Mutating a nanobody against a Belnapia response regulator receiver domain-containing protein

Target sequence: MVDHEWTRDSAQPRQLRVLVAEDEALIGMAVAYELEQRGHVVTMAGDGQKALELVAQFGAFDALVTDMQMPRLRGDELARQMRARFPDMPIVVMSANHVPEATMALEALGGPITILTKPTPFGHLADELERLERERLR

Starting nanobody, numbered sequentially along the chain: QVQLAESGGGLVQPGGSLRLSCSASGGVSSIREFGWYRQAPGKQRELVASILLLGGGRTNYADSVKGRFTISRDNVEKRVYLEMNNLKPEDTAVYYCNAMTIFDPYWGQGTQVTVSS

Structure prediction before any mutation:
């Protein structure tokens, strides 16, 4: 939908079904906690291959949060495959290092995507995800 | 561990209605989403309907059932329901209850729904 005829005066984002791909369980749980406090629902995958399996089994998620560095399938490759299937899905990629080539490749995919360099406050990550979702809906 | 049990399947004529029920036990407080999936002979398991348990309880439906099926939940009893109206022969399948926690999916054993005159 390009335009909304009527928009409720709501600061709250639409409830999102978020896939979080993160191989460090404590980090993944912290991200999940922040997103759940915002009213979203999280499913975690411990690597990119598991994330793809969950999408195949359970259908489209509304958004992806992925770590760049993961076993079996890296987060940049996961983002590429998800973008190919879901042109408008908000994607947030977390990276331990500034990696200009990977950042450029991810931005070249098009669609709503943001790359955040760790450490990033989890509140900022959630804000960016919600910003991407609001921009997708416009 | 979450355990799921479905009920309410059976044989019904085209145009008829059925109500499926799924009860959850075990670690039920960890459940974030319920879903109904179905698998017809020779086909892949497909989503029918899902409902998120946090926030406003957003639902999602397969296009083929939209307007005919309704998913709902009872958070007190830890049950999920699928109201199926205006059933068609192509709705014939084994229907599975699914519960998703943050980490793991859990499945019931399935209940057969057969729509035939």
């Amino acid at each position: 939908m390009v335009d909304h005829e009527w928009t409720r005066d709501s600061a709250q984002p639409r409830q999102l079904r978020v896939l979080v791909a993160e191989d460090e369980a404590l980090i993944g749980m912290a991200v999940a906690y922040e997103l759940e406090q915002r009213g979203h629902v999280v499913t975690m995958a411990g690597d990119g291959q598991k994330a793809l399996e969950l999408v195949a089994q359970f259908g489209a998620f509304d958004a992806l949060v992925t770590d760049m560095q993961m076993p079996r399938l890296r987060g940049d490759e996961l983002a590429r495959q998800m973008r190919a299937r879901f042109p408008d899905m908000p994607i947030v990629v977390m990276s331990a290092n500034h990696v200009p080539e990977a950042t450029m490749a991810l931005e070249a995919l098009g669609g709503p995507i943001t790359i955040l360099t760790k450490p990033t406050p989890f509140g900022h990550l959630a804000d960016e995800l919600e910003r991407l979702e609001r921009e997708r809906l416009r | 561990q979450v355990q799921l049990a479905e009920s309410g399947g059976g044989l019904v004529q085209p145009g008829g209605s059925l109500r499926l029920s799924c009860s959850a036990s075990g670690g039920v407080s960890s459940i974030r989403e319920f879903g109904w999936y179905r698998q017809a002979p020779g086909k892949q398991r497909e989503l029918v309907a899902s409902i998120l348990l946090l926030g406003g309880g957003r639902t999602n439906y397969a296009d083929s059932v939209k307007g005919r099926f309704t998913i709902s939940r009872d958070n007190v009893e830890k049950r999920v329901y699928l109201e199926m109206n205006n059933l068609k022969p192509e709705d014939t399948a084994v229907y599975y209850c699914n519960a998703m926690t943050i980490f793991d999916p859990y499945w019931g054993q399935g209940t057969q729904v057969t729509v035939s005159s």

Every structure and every verdict on binding here comes from computation, and none from measurement.

Q: What do G57N in the nanobody's CDR2 and I102G and F103T in CDR3 do together?

A: They are predicted to be very damaging, leaving no reliable pose. Binder I102 had rested against target M44 and hydrogen-bonded to it backbone to backbone, while F103 covered target M29 and M44. Glycine and threonine offer these methionines much less nonpolar surface, a plausible cause, though the change at G57, beside target Q15, may also matter.

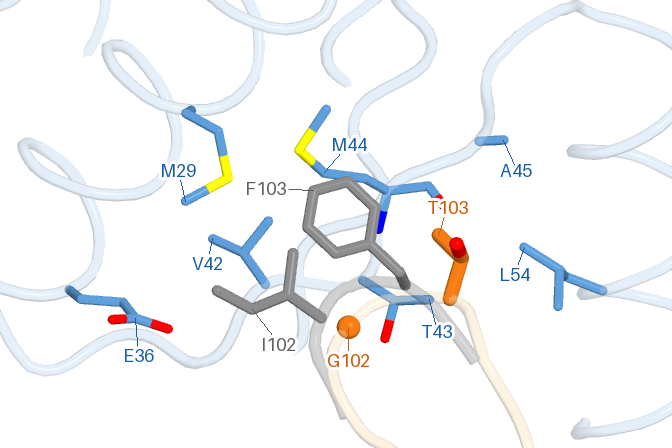
I102G and F103T on the earlier pose near target M29 and M44, with old side chains gray, new ones orange and target residues blue. Only one of the repeated predictions is pictured each time, with dashes for its possible hydrogen bonds; a bond that most other predictions lack is treated as absent in the text.

Q: How does L52F, in CDR2, compare with the start?

A: Predicted affinity rises. Leucine lay against target Q15, R17 and V41, and phenylalanine keeps these while reaching L16 too. The broad ring probably covers this patch of strand and loop more fully. This variant becomes the incumbent, the design that the next round builds on.

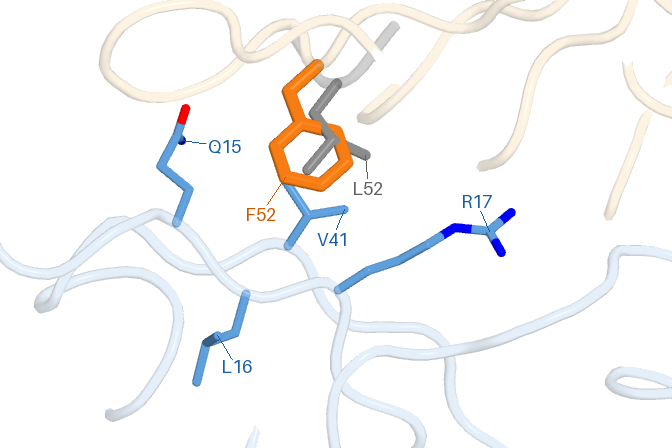
L52F with target Q15, L16, R17 and V41.

Q: What about R32N in CDR1 with F52R and R58Q in CDR2?

A: Predicted affinity falls sharply, and no pose is dependable. Binder R32 and R58 had formed salt bridges with target E36 and D62, respectively, which neutral amides cannot do. Arginine at 52 would also put positive charge near target R17. Any of these could be responsible, and the incumbent stays.

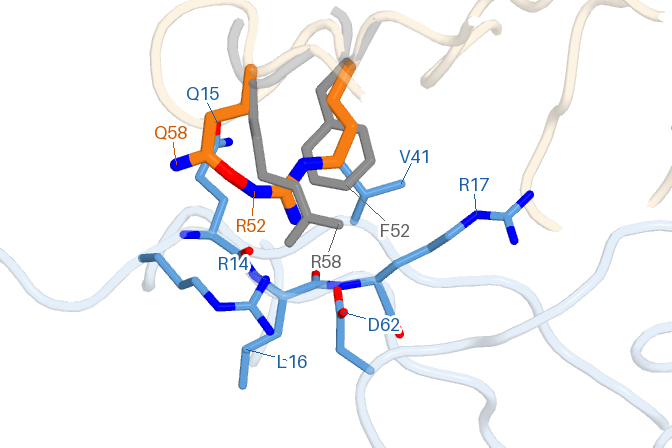
R58Q and F52R on the earlier pose, near target R14, R17 and D62.

Q: Do R32K, L54V, G55W and R58G improve the incumbent?

A: The set is expected to hurt greatly and has no trustworthy pose. Lysine keeps the charge that faced target E36, but glycine at 58 cannot pair with target D62. Valine shortens binder L54, which touched target E36 and V41, and tryptophan adds bulk near target Q15. Their effects cannot be separated.

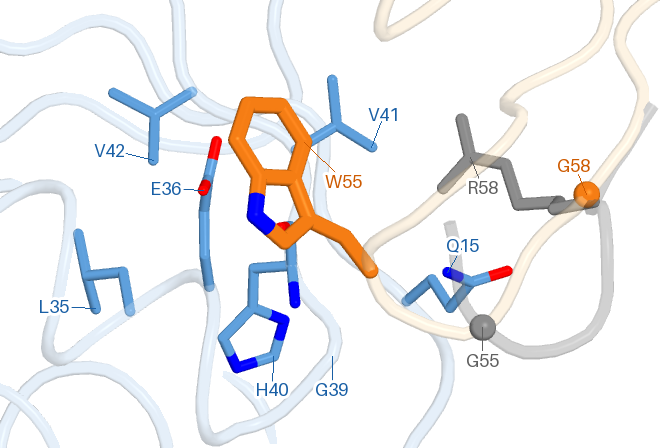
G55W and R58G on the earlier pose, near target Q15, E36 and V41.

Q: What happens with F52P alone?

A: It underperforms in silico. Proline holds none of the ring's contacts with target Q15, L16, R17 and V41, and the nanobody docks differently. Lost packing is a likely reason, although proline may also reshape CDR2. F52 is kept.

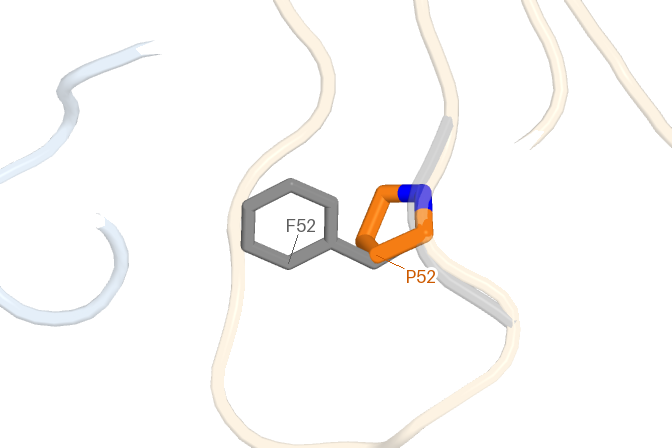
F52P, with the old binder laid onto the new pose and no target residue close enough to draw.

Q: How do L54I and G55S fare alongside the CDR3 mutations N98I and T101I?

A: Predicted affinity is far lower, with no settled pose. Binder G55, N98 and T101 only grazed the target, at Q15, F58 and the V42–T43 strand respectively. Isoleucine at 54 stays nonpolar but branches nearer the backbone that bonded to target Q15. Altered loop shape is possible, but the contacts do not explain so large a loss.

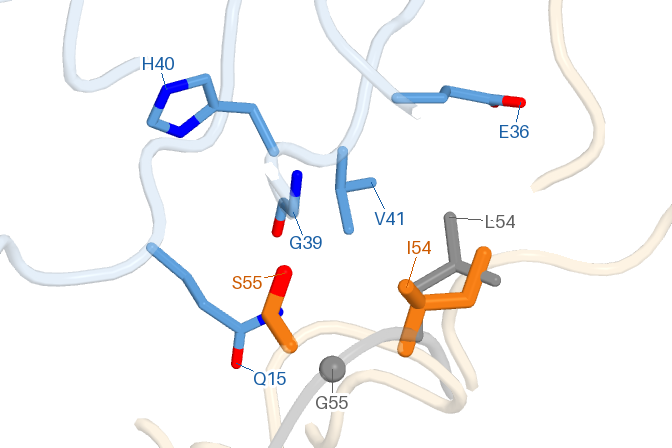
L54I and G55S on the earlier pose, near target Q15, E36 and V41.

Q: What follows from E33K, F52Q, L54D and G55R?

A: The combination is expected to hurt, and the pose changes. Binder E33 had a salt bridge to target R17, whereas K33 bonds to the backbone of target V42. Binder Q52 and R55 turn to target E36, making a hydrogen bond and a salt bridge, and R55 also leans on target Y33. Binder D54 has no lasting contact. The new polar links apparently do not repay what is lost, so the incumbent remains.

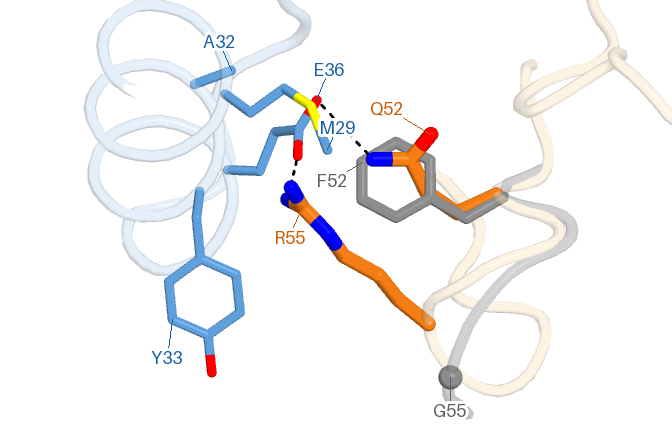
F52Q and G55R near target Y33 and E36, with the old binder laid onto the new pose.

Q: What is the effect of E33D, R58T, T101S and P105A?

A: They are predicted to be severely damaging, and the nanobody cannot be placed reliably. Aspartate has less reach toward target R17, and threonine lacks the charge that paired with target D62. Alanine replaces the proline lying on target F58, while serine trims a marginal contact. Several modest losses may add up.

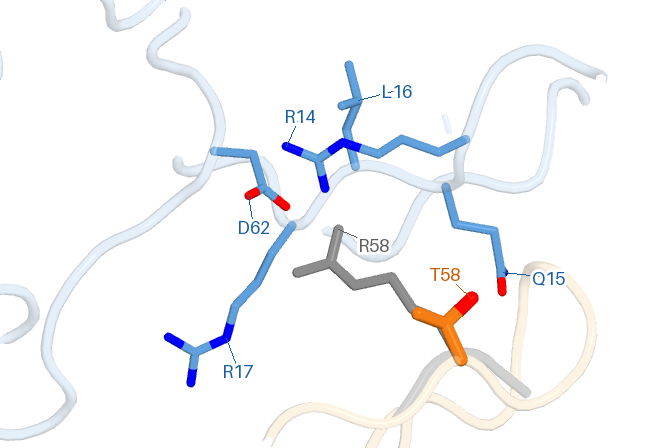
R58T on the earlier pose, near target R14, Q15 and D62.

Q: And L54I with I102V and P105D?

A: This variant underperforms badly in silico and lacks a convincing pose. Aspartate at 105 would bring charge against the ring of target F58, a poor substitute for proline's nonpolar surface. That is one suspect, but the side chains facing target V41 and M44 change too.

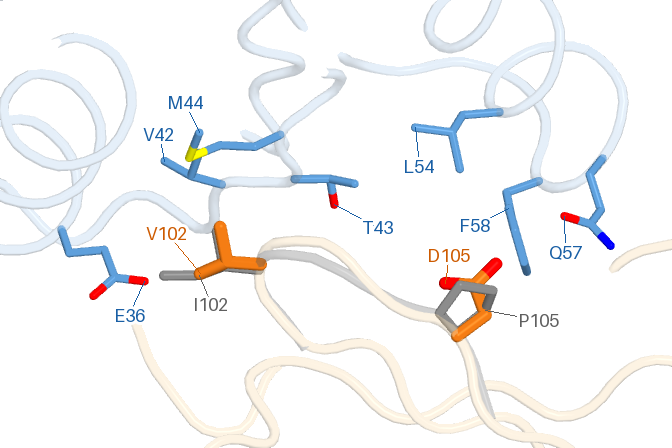
I102V and P105D on the earlier pose, near target M44 and F58.

Q: What does G57R do on its own?

A: Predicted affinity falls steeply, and no credible pose remains. In the incumbent, binder G57 hydrogen-bonds to target Q15 through its backbone. Glycine may permit a bend or close approach that larger residues cannot, which would also fit the first round's variant carrying G57N. Glycine stays.

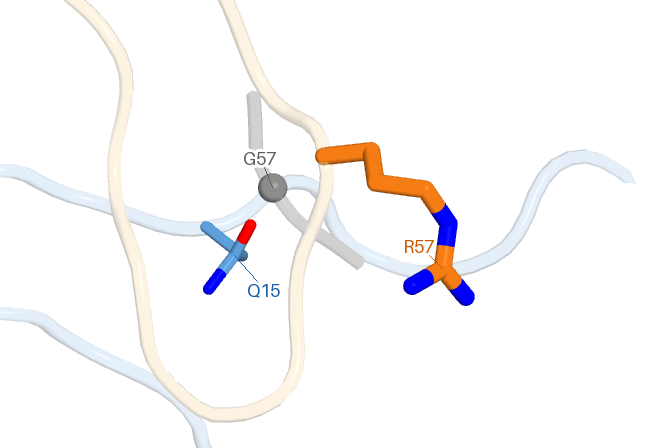
G57R on the earlier pose, beside target Q15.

Q: How does the incumbent respond to L54T, I102V and F103M?

A: Predicted affinity is higher, and all three are carried forward. Binder T54 gives up leucine's packing on target E36 and V41, but keeps the backbone bond to target Q15 and adds another hydrogen bond to it. Binder V102 preserves the backbone pairing with target M44 and now touches M29, while M103 touches only M44. Elsewhere, binder N98 meets target F58, and binder R58 loses a backbone bond to target Q15. A polar partner may suit Q15, but no single mutation can be credited.

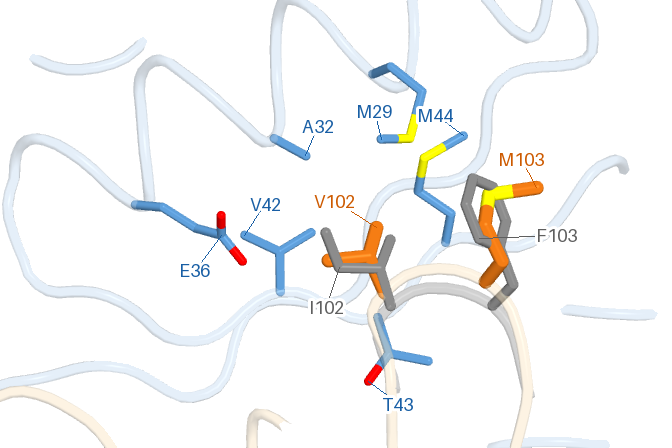
I102V and F103M with target M29, T43 and M44.

Q: What about F52L, T54A, N98A and V102I?

A: Together they are expected to hurt a great deal, with no reliable pose. Binder positions 52 and 102 return to their starting residues. The alanines remove the hydroxyl near target Q15 and the amide against target F58, which may contribute. The incumbent holds.

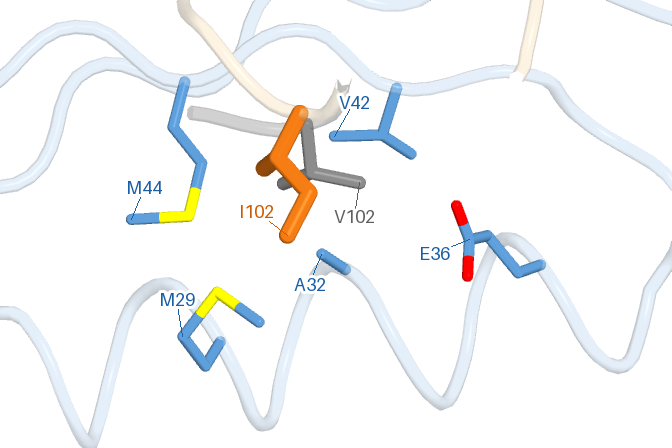
V102I on the earlier pose, near target M29 and M44.

Q: Does S29D, in CDR1, make a difference?

A: It is predicted to be tolerated, with about the same result. Neither serine nor aspartate makes lasting contact with the target, so the new charge presumably faces solvent. The mutation is not kept.

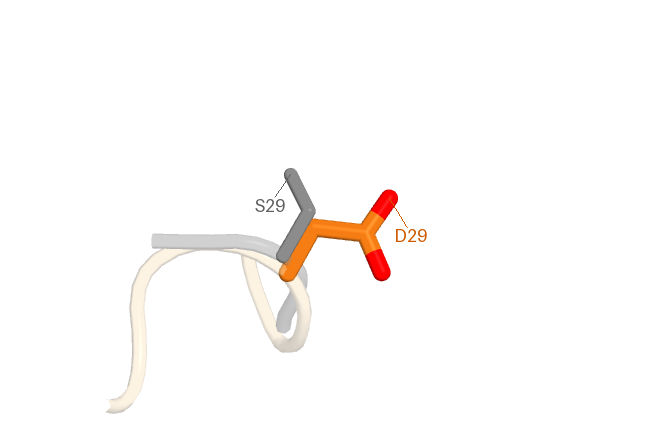
S29D, with no target residue close enough to draw.

Q: What if F52L is made alone?

A: Predicted affinity is lower. Leucine still meets target Q15, R17 and V41 but loses L16. This mirrors the second round and supports the inference that the ring's extra coverage matters. F52 remains.

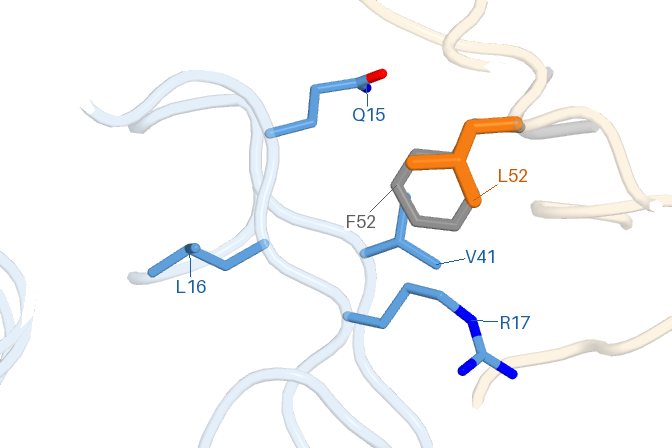
F52L with target Q15, L16, R17 and V41.

Q: How do V28T, S30R and F34M in CDR1 fare with L53M in CDR2?

A: The variant outperforms the incumbent in silico and replaces it. None of these positions holds a contact with the target before or after, and binder M100 even loses its packing against target T43. The contacts do not account for the gain, though an indirect effect on loop shape is conceivable.

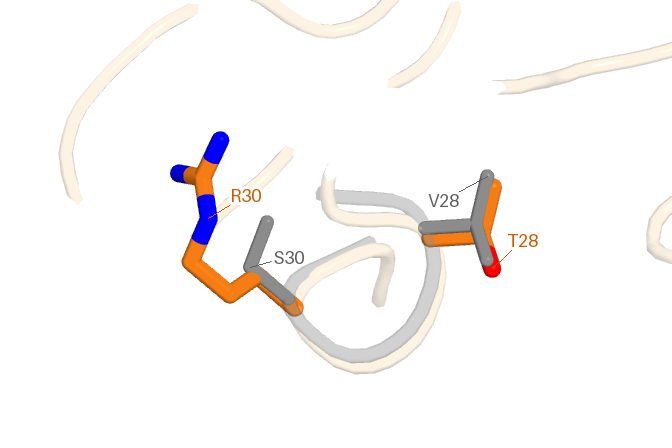
V28T and S30R, with no target residue close enough to draw.

Q: What does M100R do in CDR3?

A: It is predicted to be strongly damaging. Like methionine, arginine lies against target F58, and it adds a hydrogen bond to target T43. However, it brings positive charge close to target R17, and repulsion probably outweighs the new bond. M100 is retained.

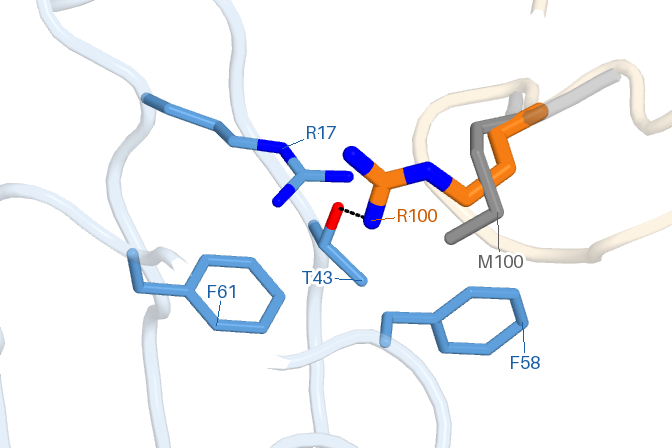
M100R with target R17, T43 and F58.

Q: What comes of F52R, T54K, G55A and P105A?

A: Predicted affinity is much lower, and no pose can be trusted. The ring over target L16 and V41 disappears, and new positive charges enter CDR2, which faces target R17. Binder P105 also no longer offers its ring to target F58. Repulsion and lost packing may both contribute, and the incumbent stays.

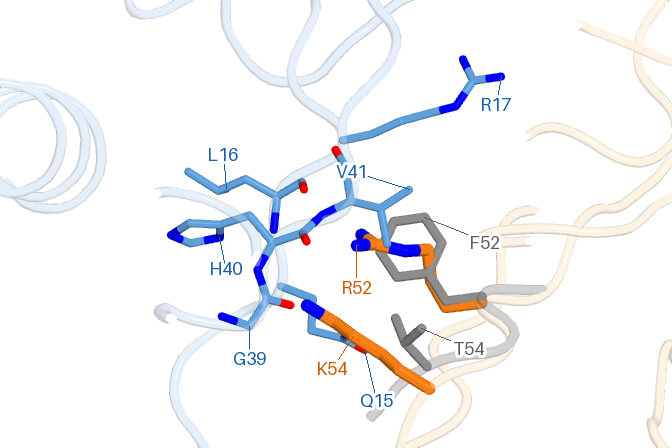
F52R and T54K on the earlier pose, near target Q15, R17 and V41.

Q: How do F52M, T54S and G55N fare?

A: They underperform heavily in silico, without a dependable pose. Methionine is nonpolar but lacks the flat face that covered target Q15 through R17. Serine and asparagine alter the loop beside target Q15, where binder T54 made a backbone bond. The individual causes are unresolved, and none of the three is kept.

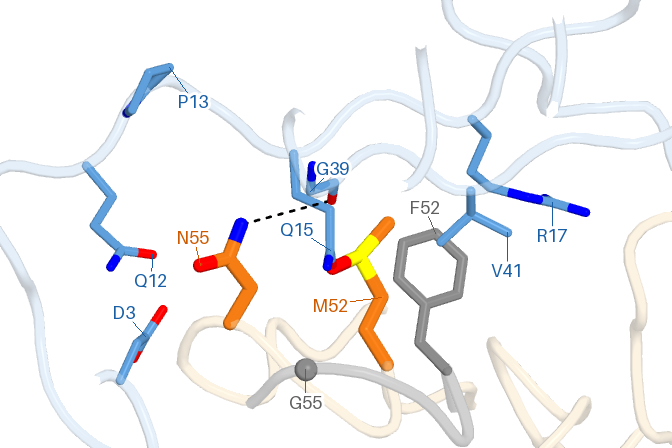
F52M and G55N near target Q15, R17 and V41.

The best design overall comes from round 15 and carries V28T, S30R, F34M, L52F, L53M, L54T, I102V and F103M. Its modelled interface is confident, and its predicted affinity is far higher than the start's.

Final sequence: QVQLAESGGGLVQPGGSLRLSCSASGGTSRIREMGWYRQAPGKQRELVASIFMTGGGRTNYADSVKGRFTISRDNVEKRVYLEMNNLKPEDTAVYYCNAMTVMDPYWGQGTQVTVSS

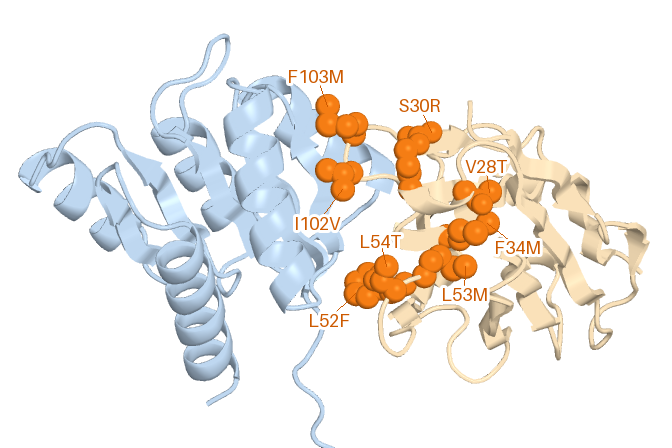
The final complex, with the target pale blue, the binder pale orange and side chains that differ from the start as orange spheres.

The predictions favor an aromatic ring at binder position 52, spread over target Q15, L16, R17 and V41, and this is the best-isolated preference. Nearby they favor glycine at 57 and a loop that hydrogen-bonds to target Q15, as T54 does through its backbone. In CDR3, the preferred designs keep nonpolar side chains at 102 and 103 against target M44, with backbone pairing from 102. Binder Y37, M100, P105 and W107 surround target F58 with aromatic and nonpolar surface.

The favored designs also keep complementary charges: binder R32 with target E36, binder E33 with target R17, and binder R58 with target D62. These were changed only in combination, so their separate worth is uncertain. The predictions argue against arginine at binder position 100, near target R17, as well as arginine at 57 and leucine or proline at 52. Every variant that replaced G55 or P105 also fared worse, though always alongside other mutations.